Student: The target is cingulin from Streptococcus sanguinis, possibly a single domain of it: MLDRKERQKLDDAHDLRLKQFFRAEVILDSRMEEFEQHSHGLMEKVMEAFRAVPDASASPYLYKLEENLHDYRKEYNGMIDDILEQRYHENRSYYQKLDEK

The starting antibody Fv is: VH: QVHLVQSGSELKKPGASVKVSCKASGYPISKHLIKWVRQAPGQGLEWMGWIFPRFDGPAYAQGFTGRFVFSLDTSVDTAFLEISSLKTEDTGIYYCATNNGDRLKPGRSIFDGMDVWGRGTLVTVSS VL: QSVLTQPPSASGTPGQSVNISCSGSSSNIGYYYVYWYQQLPGTAPKLLIYRNNNRPSGVPDRFSGSKSDTSASLAISGLRSEDEADYYCATSGSGRTTILFGGGTKLTVL

Here is the predicted structure of the unmutated complex.
């Protein structure tokens, strides 16, 4: 059983770590949104550039941009999963410490 | 269990302000990311944004960055939505919602769905 | 209108099956989980399906979700009169902090 001072220190540390994980998740979401907007903007520029060149195809370049966007989303999802795993371990550790006598 | 209890219906004139409350019970509101959803009469659900005490300030969806203010009072476990300079198009039901606590399974985000909803607050704005 | 497109209405008779579609894009349904909400007349929405195809406790197994490519579908088998409601799909935009809702489908049970 934790005394009042020890419990408060434990709660404050737990709250701080949760804030850090939450902030990281929000930052990654913002970066994913920015990359999506940038990628779609580049695709529009590629399509416009090839409109002036009737015998050329934009498809290889659009395919590459789509592939890059796919790869970025995969890395984003991996980083989010890592944050969620770290938060799980933090929560488990915290509740385990609350149960100790 | 978490329960969200919302304040009663409001009837307002254009130009007035309204403050809708959303009181958490079962767990402290300080452990919840509170999401706000609007539904105009006969219309679908519209995402407004969220507020979380473990984050610096609220986040608003596009279209809700002006007259809409989310706030919290953790001393009474209550989230608030304040709408200023009311317009007739603000008429609708305003829901608060959350998901269940910081005991989520691995791989589930606190942004992952809304499994706890308030019953909604009808705000009617008419001349 | 909505980034996620649902048919505005659907109908069926008791005992039959109905599917409600939800069409999106690679930047939402293609990468992120789909959720379904049931809204009975005059009530708050209720979470029906989470993470594409999982049911919360208390949701009958005649409700099922699926996702393929950039589309999702809610299937209701053994249709009952109490299933008459509005149904909304939802997902994230390009991250997890923004929720996109479909326009909703009014299901009528004839």
């Amino acid at each position: 059983m934790l005394d009042r001072k020890e419990r408060q220190k434990l709660d404050d540390a737990h709250d701080l770590r949760l804030k850090q994980f939450f902030r990281a998740e929000v930052i990654l979401d913002s970066r994913m949104e920015e990359f999506e907007q940038h990628s779609h903007g580049l695709m529009e520029k590629v399509m416009e550039a090839f409109r002036a060149v009737p015998d050329a195809s934009a498809s290889p370049y659009l395919y590459k941009l789509e592939e890059n966007l796919h790869d970025y989303r995969k890395e984003y999802n991996g980083m989010i999963d890592d944050i969620l795993e770290q938060r799980y371990h933090e929560n488990r550790s915290y509740y385990q410490k609350l149960d100790e006598k | 269990q978490v329960h969200l209890v919302q304040s009663g219906s409001e009837l307002k004139k254009p130009g007035a302000s309204v403050k809708v409350s959303c009181k958490a019970s079962g767990y402290p509101i300080s452990k919840h990311l509170i999401k706000w959803v609007r539904q105009a009469p006969g219309q679908g659900l519209e995402w407004m944004g969220w507020i979380f005490p473990r984050f610096d300030g609220p986040a608003y969806a596009q279209g809700f960055t002006g007259r809409f203010v989310f706030s919290l009072d953790t001393s009474v476990d209550t989230a608030f939505l304040e709408i200023s300079s009311l317009k007739t198009e603000d008429t609708g039901i305003y829901y608060c919602a959350t998901n269940n606590g910081d005991r989520l399974k691995p791989g589930r985000s606190i942004f992952d769905g809304m499994d706890v909803w308030g019953r909604g607050t009808l705000v009617t704005v008419s001349s | 209108q909505s980034v996620l497109t649902q048919p505005p209405s659907a109908s069926g008779t008791p005992g039959q099956s109905v599917n409600i579609s939800c069409s999106g894009s690679s930047s939402n349904i293609g990468y992120y989980y789909v959720y379904w909400y049931q809204q009975l007349p005059g009530t708050a929405p209720k979470l029906l399906i989470y993470r594409n195809n999982n049911r919360p406790s208390g949701v009958p197994d005649r409700f099922s979700g699926s996702k393929s490519d950039t589309s999702a579908s809610l299937a209701i088998s053994g249709l009952r009169s109490e299933d008459e409601a509005d149904y909304y799909c939802a997902t994230s935009g390009s991250g997890r902090t923004t929720i996109l809702f479909g326009g909703g489908t009014k299901l009528t049970v004839l």

Where do they meet?

Tutor: On the target's helices. The heavy chain surrounds target Phe22 and reaches toward Tyr88, while the light chain lies near target Asp29 and Arg73. Numbering is sequential along each chain, and antibody residues are marked heavy or light. All structures and binding outcomes here are computed, not measured.

Student: Does heavy Ser109→Gly/light Tyr31→His weaken or strengthen the grip?

Tutor: It weakens the predicted grip. In the parent sequence, heavy Ser109 in CDR-H3 hydrogen-bonds to target Glu25 and touches Leu84, while light Tyr31 in CDR-L1 rests against target His70 and Arg73. The variant has no reliable pose, and neither mutation can be blamed alone.

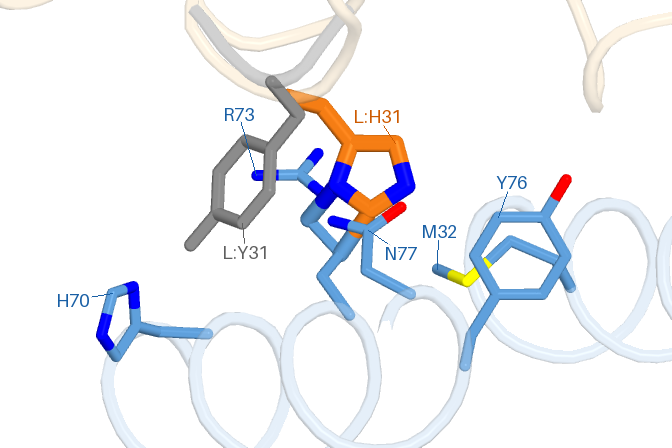
Light Tyr31→His near target His70 and Arg73, with the old side chain gray, the new one orange and target residues blue. The close-ups each come from a single predicted structure, whose polar contacts are dashed; the text goes by what most predictions agree on, which may be fewer bonds.

Student: How would you characterise heavy Lys105→Glu/light Ser94→Ala?

Tutor: Predicted binding improves, so this becomes the parent sequence. Heavy 105 makes no lasting target contact either way. Light 94, in CDR-L3, keeps target Glu33 but loses Glu36. These contacts don't explain the gain.

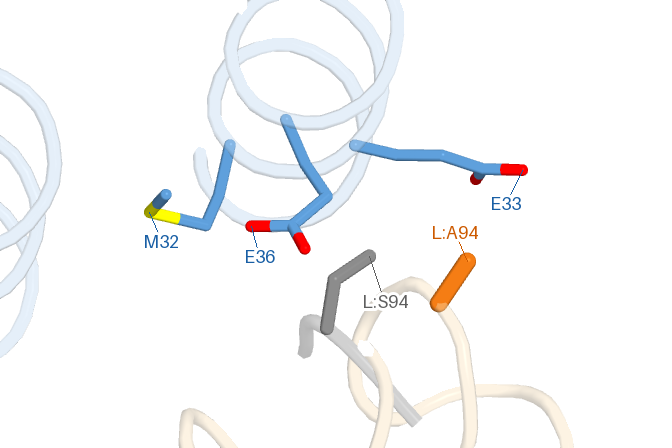
Light Ser94→Ala beside target Glu33 and Glu36.

Student: Is binding gained or reduced with heavy Pro106→Arg?

Tutor: Gained, by prediction, and the mutation is carried forward. Proline lies against target Tyr88. Arginine preserves that contact and adds a salt bridge to Glu85, so its length and positive charge probably both help.

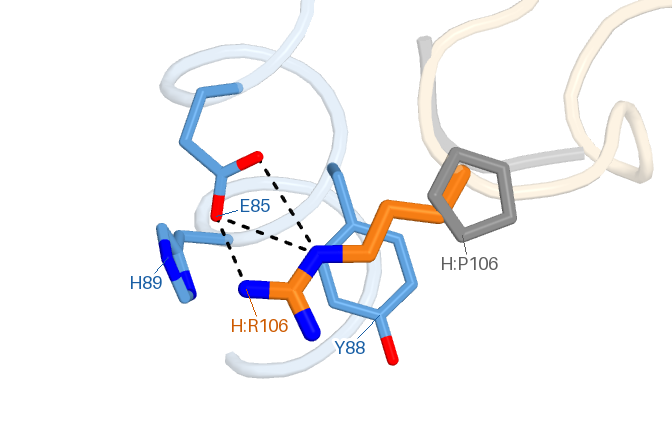
Heavy Pro106→Arg with target Glu85 and Tyr88.

Student: What does heavy Arg106→Gly/Arg108→Asn do to the grip?

Tutor: It is expected to weaken greatly. Glycine has no side chain to reach target Glu85 or Tyr88, which may matter. Heavy Arg108 has a backbone hydrogen bond with target Arg87, but the variant's pose is too uncertain to follow it.

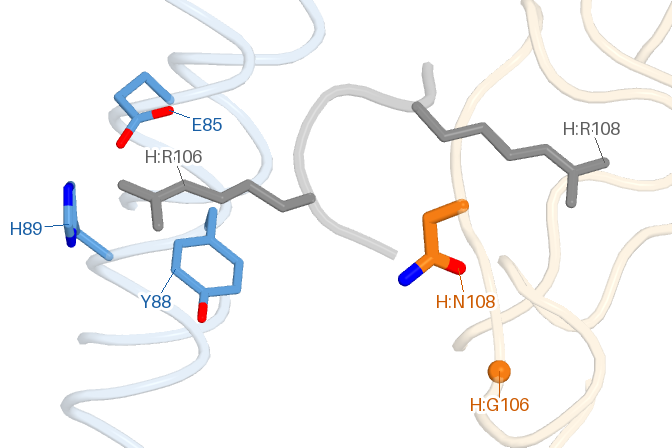
Heavy Arg106→Gly/Arg108→Asn laid onto the earlier pose, near target Glu85 and Tyr88.

Student: Characterise the outcome of heavy Arg106→Thr/light Gly95→Met.

Tutor: Modelled binding is severely impaired, with no dependable pose. Threonine cannot replace the salt bridge to target Glu85. Light Gly95 only grazes target Asp29 and Tyr76, and methionine might crowd them. Either mutation could be responsible.

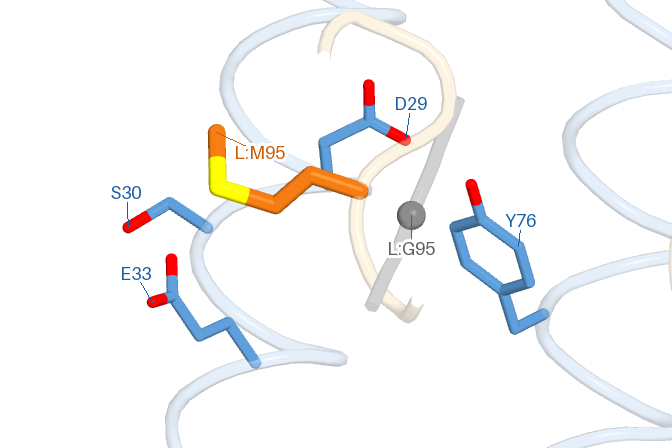
Light Gly95→Met near target Asp29 and Tyr76.

Student: Do we gain or lose binding with light Ala94→Tyr?

Tutor: Neither, in the model. Alanine touches target Glu33 and tyrosine extends to Glu36 too, but a ring against these acidic residues seems to add little. Alanine stays.

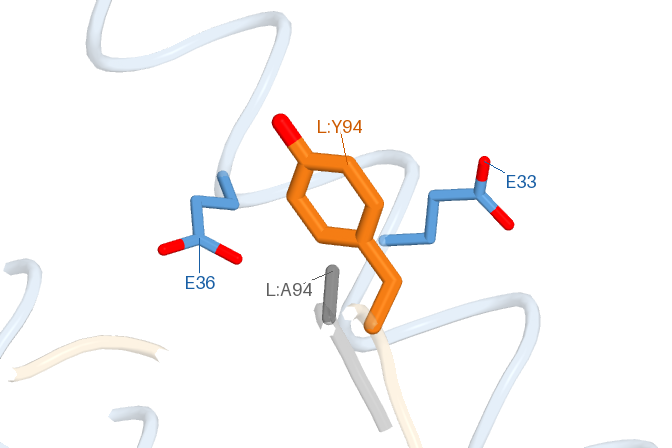
Light Ala94→Tyr alongside target Glu33 and Glu36.

Student: Does heavy Ile110→Tyr loosen or tighten the hold?

Tutor: The predicted hold is much tighter, giving a new parent sequence. Isoleucine packs against target Phe22, whereas tyrosine spans Phe22 and Arg87. Aromatic rings sit well against both phenylalanine and arginine, which plausibly outweighs heavy Phe55 losing touch with target Arg23.

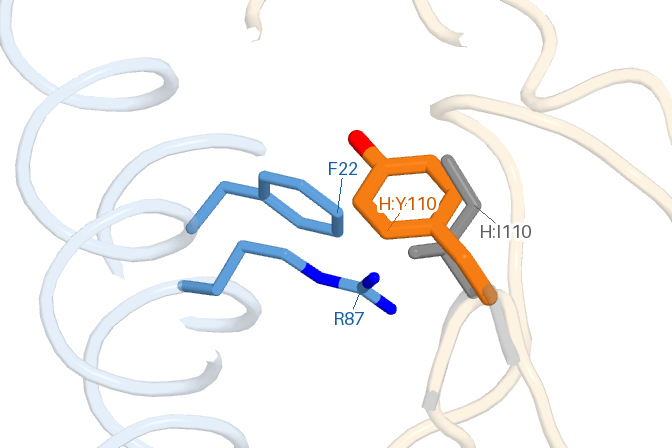
Heavy Ile110→Tyr with target Phe22 and Arg87.

Student: What is the outcome of light Tyr31→Ser?

Tutor: Computed binding is about the same, so tyrosine stays. Serine gives up target His70, keeps the parent's packing and hydrogen bond with Arg73, and gains a backbone hydrogen bond with Asn77. The ring appears dispensable.

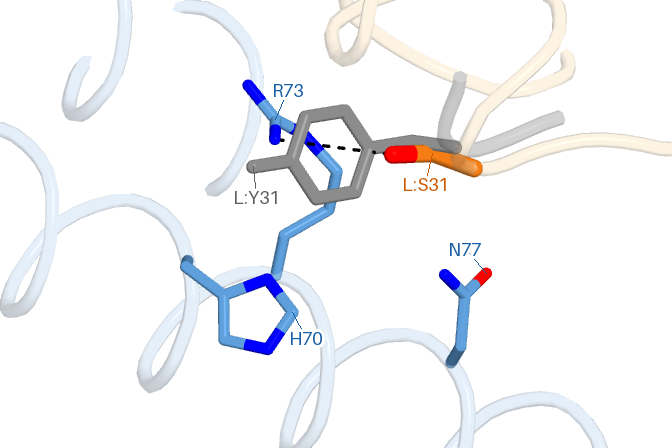
Light Tyr31→Ser near target His70, Arg73 and Asn77.

Student: Is binding gained or reduced with light Thr98→Arg?

Tutor: Neither, as predicted binding hardly moves, and it is not adopted. Threonine has no stable contact, while arginine forms a salt bridge with target Glu33. The cost of shedding water and fixing a flexible side chain may cancel the attraction.

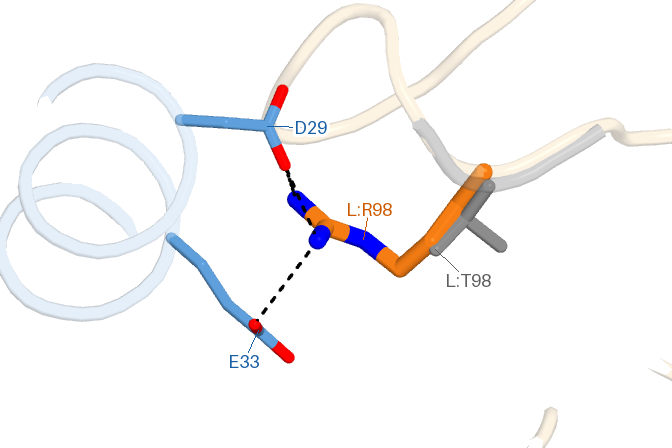
Light Thr98→Arg near target Asp29 and Glu33.

Student: Does heavy Arg54→Gly strengthen or weaken the grip?

Tutor: It weakens it in the model. This CDR-H2 arginine pairs with target Asp15 and lies along Leu18 and Lys19, whereas glycine merely brushes Lys19. New contacts elsewhere, with target Arg23 and Tyr95, apparently cannot compensate.

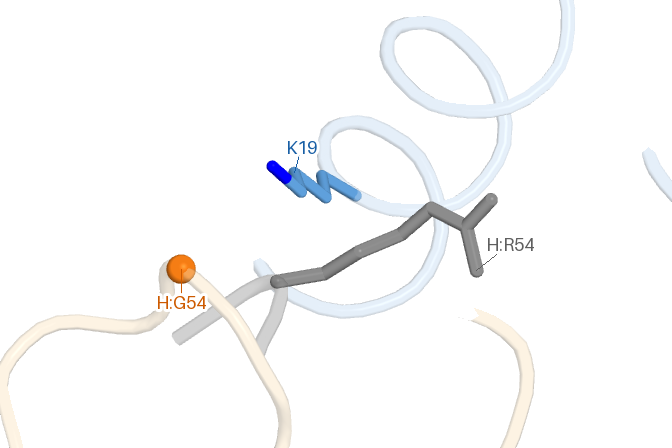
Heavy Arg54→Gly near target Lys19, with the old binder laid onto the new pose.

Student: Characterise binding with heavy Asn99→Gln/Arg108→Glu.

Tutor: Impaired, by prediction. Heavy 99 has no persistent target contact in either form, and heavy 108 retains its backbone bond with target Arg87. Heavy Phe55 does leave target Val26 and replace heavy Arg54 against target Leu18 and Lys19, but light Tyr31→Ser shows that shift without penalty. The cause is unclear.

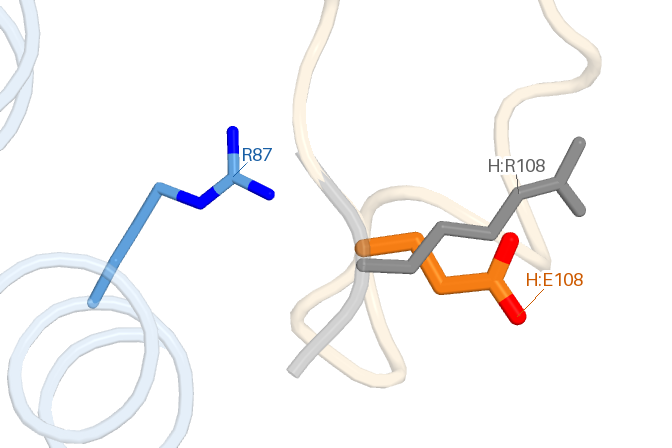
Heavy Arg108→Glu beside target Arg87.

Student: Does binding rise or fall with light Tyr31→Asn?

Tutor: It is expected to stay about level, and the parent sequence stands. Asparagine still touches target Arg73 but loses that hydrogen bond and the His70 contact. Meanwhile light Arg96 trades a hydrogen bond to target Asn77 for a salt bridge to Glu25. Again, a smaller polar residue seems sufficient.

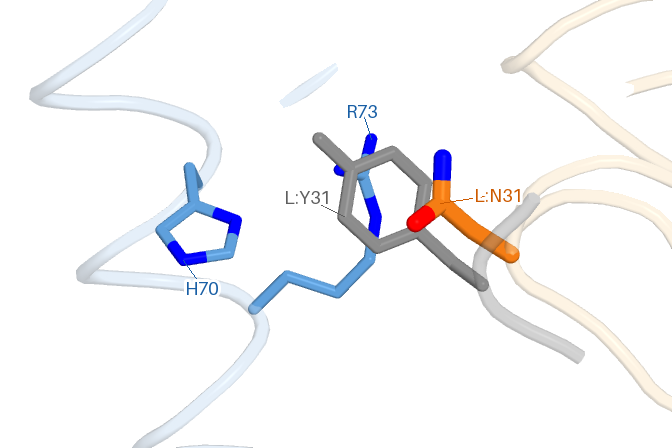
Light Tyr31→Asn with target His70 and Arg73.

Student: How does heavy Arg106→Gln/light Arg96→Glu affect the grip?

Tutor: The predicted grip is far weaker. Heavy Gln106 loses the bridge to target Glu85 and scarcely reaches Tyr88. Light Glu96 keeps backbone bonds with target Asp29 and Tyr76, but forfeits arginine's Asp81 salt bridge and Asn77 hydrogen bond, and puts negative charge near Glu25. Both mutations look ill suited to this acidic surface, though their effects cannot be separated.

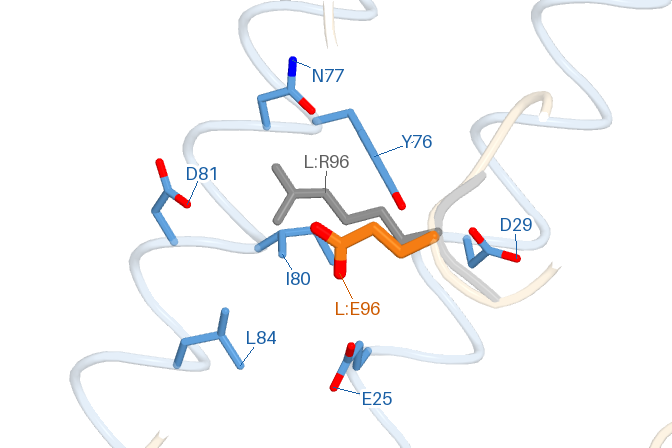
Light Arg96→Glu among target Glu25, Asp29, Asn77 and Asp81.

Student: What binding outcome follows heavy Leu104→Glu/Phe111→Trp?

Tutor: Modelled binding is impaired. Heavy Leu104 packs against target Arg87, while glutamate only skims Tyr88 and Asn91. Heavy Trp111 keeps phenylalanine's contact with target Phe22 and adds a hydrogen bond to Glu25. Lost leucine packing or tryptophan's bulk could be the cost.

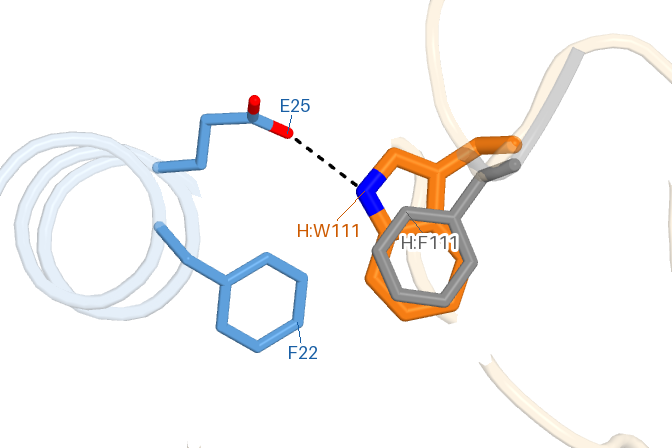
Heavy Phe111→Trp with target Phe22 and Glu25.

Student: Is binding gained or reduced with heavy Arg108→Val?

Tutor: Neither, so arginine stays: the prediction is essentially unchanged. Valine keeps the backbone bond with target Arg87, suggesting arginine's side chain is unnecessary. Heavy Asp102 loses its bond with target Asn91 and light Thr98 gains one with target Glu33.

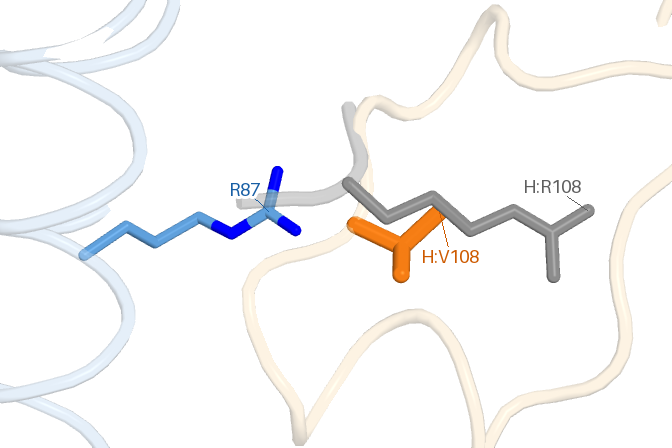
Heavy Arg108→Val next to target Arg87.

Student: Which design is best overall?

Tutor: The one carrying heavy Lys105→Glu/Pro106→Arg/Ile110→Tyr and light Ser94→Ala. It is predicted to bind far better than the start, with moderate confidence in its interface.

Its sequence is: VH: QVHLVQSGSELKKPGASVKVSCKASGYPISKHLIKWVRQAPGQGLEWMGWIFPRFDGPAYAQGFTGRFVFSLDTSVDTAFLEISSLKTEDTGIYYCATNNGDRLERGRSYFDGMDVWGRGTLVTVSS VL: QSVLTQPPSASGTPGQSVNISCSGSSSNIGYYYVYWYQQLPGTAPKLLIYRNNNRPSGVPDRFSGSKSDTSASLAISGLRSEDEADYYCATSGAGRTTILFGGGTKLTVL

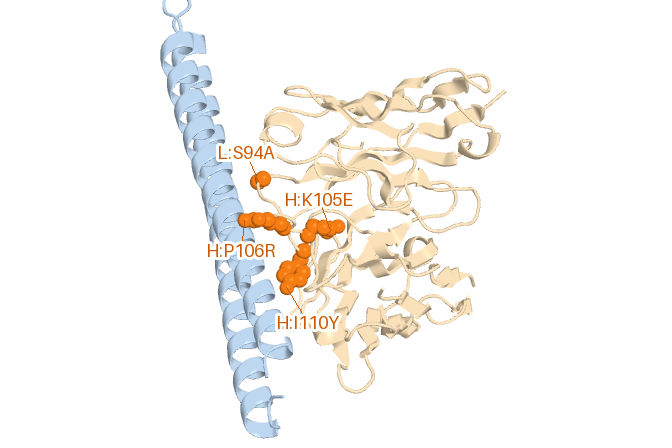
The final complex, with the target pale blue, the binder pale orange and side chains that differ from the start as orange spheres.

Student: What does this target want from a binder?

Tutor: The predictions favor a hydrophobic cluster around target Phe22, formed by heavy Leu33, Trp50, Phe52, Phe55 and Phe111, with tyrosine at heavy 110 also reaching target Arg87. They favor arginine at heavy 54 for target Asp15 and at heavy 106 for target Glu85 and Tyr88. Less directly, they support light Arg96 near target Asp81 and heavy Leu104 against target Arg87. Light 31, 94 and 98 and heavy 108 tolerate some variety, so an added contact need not help.

Avoid stripping the side chain from heavy 54. Losing arginine at heavy 106, or placing an acid at light 96, also looks risky, though that evidence comes from paired mutations.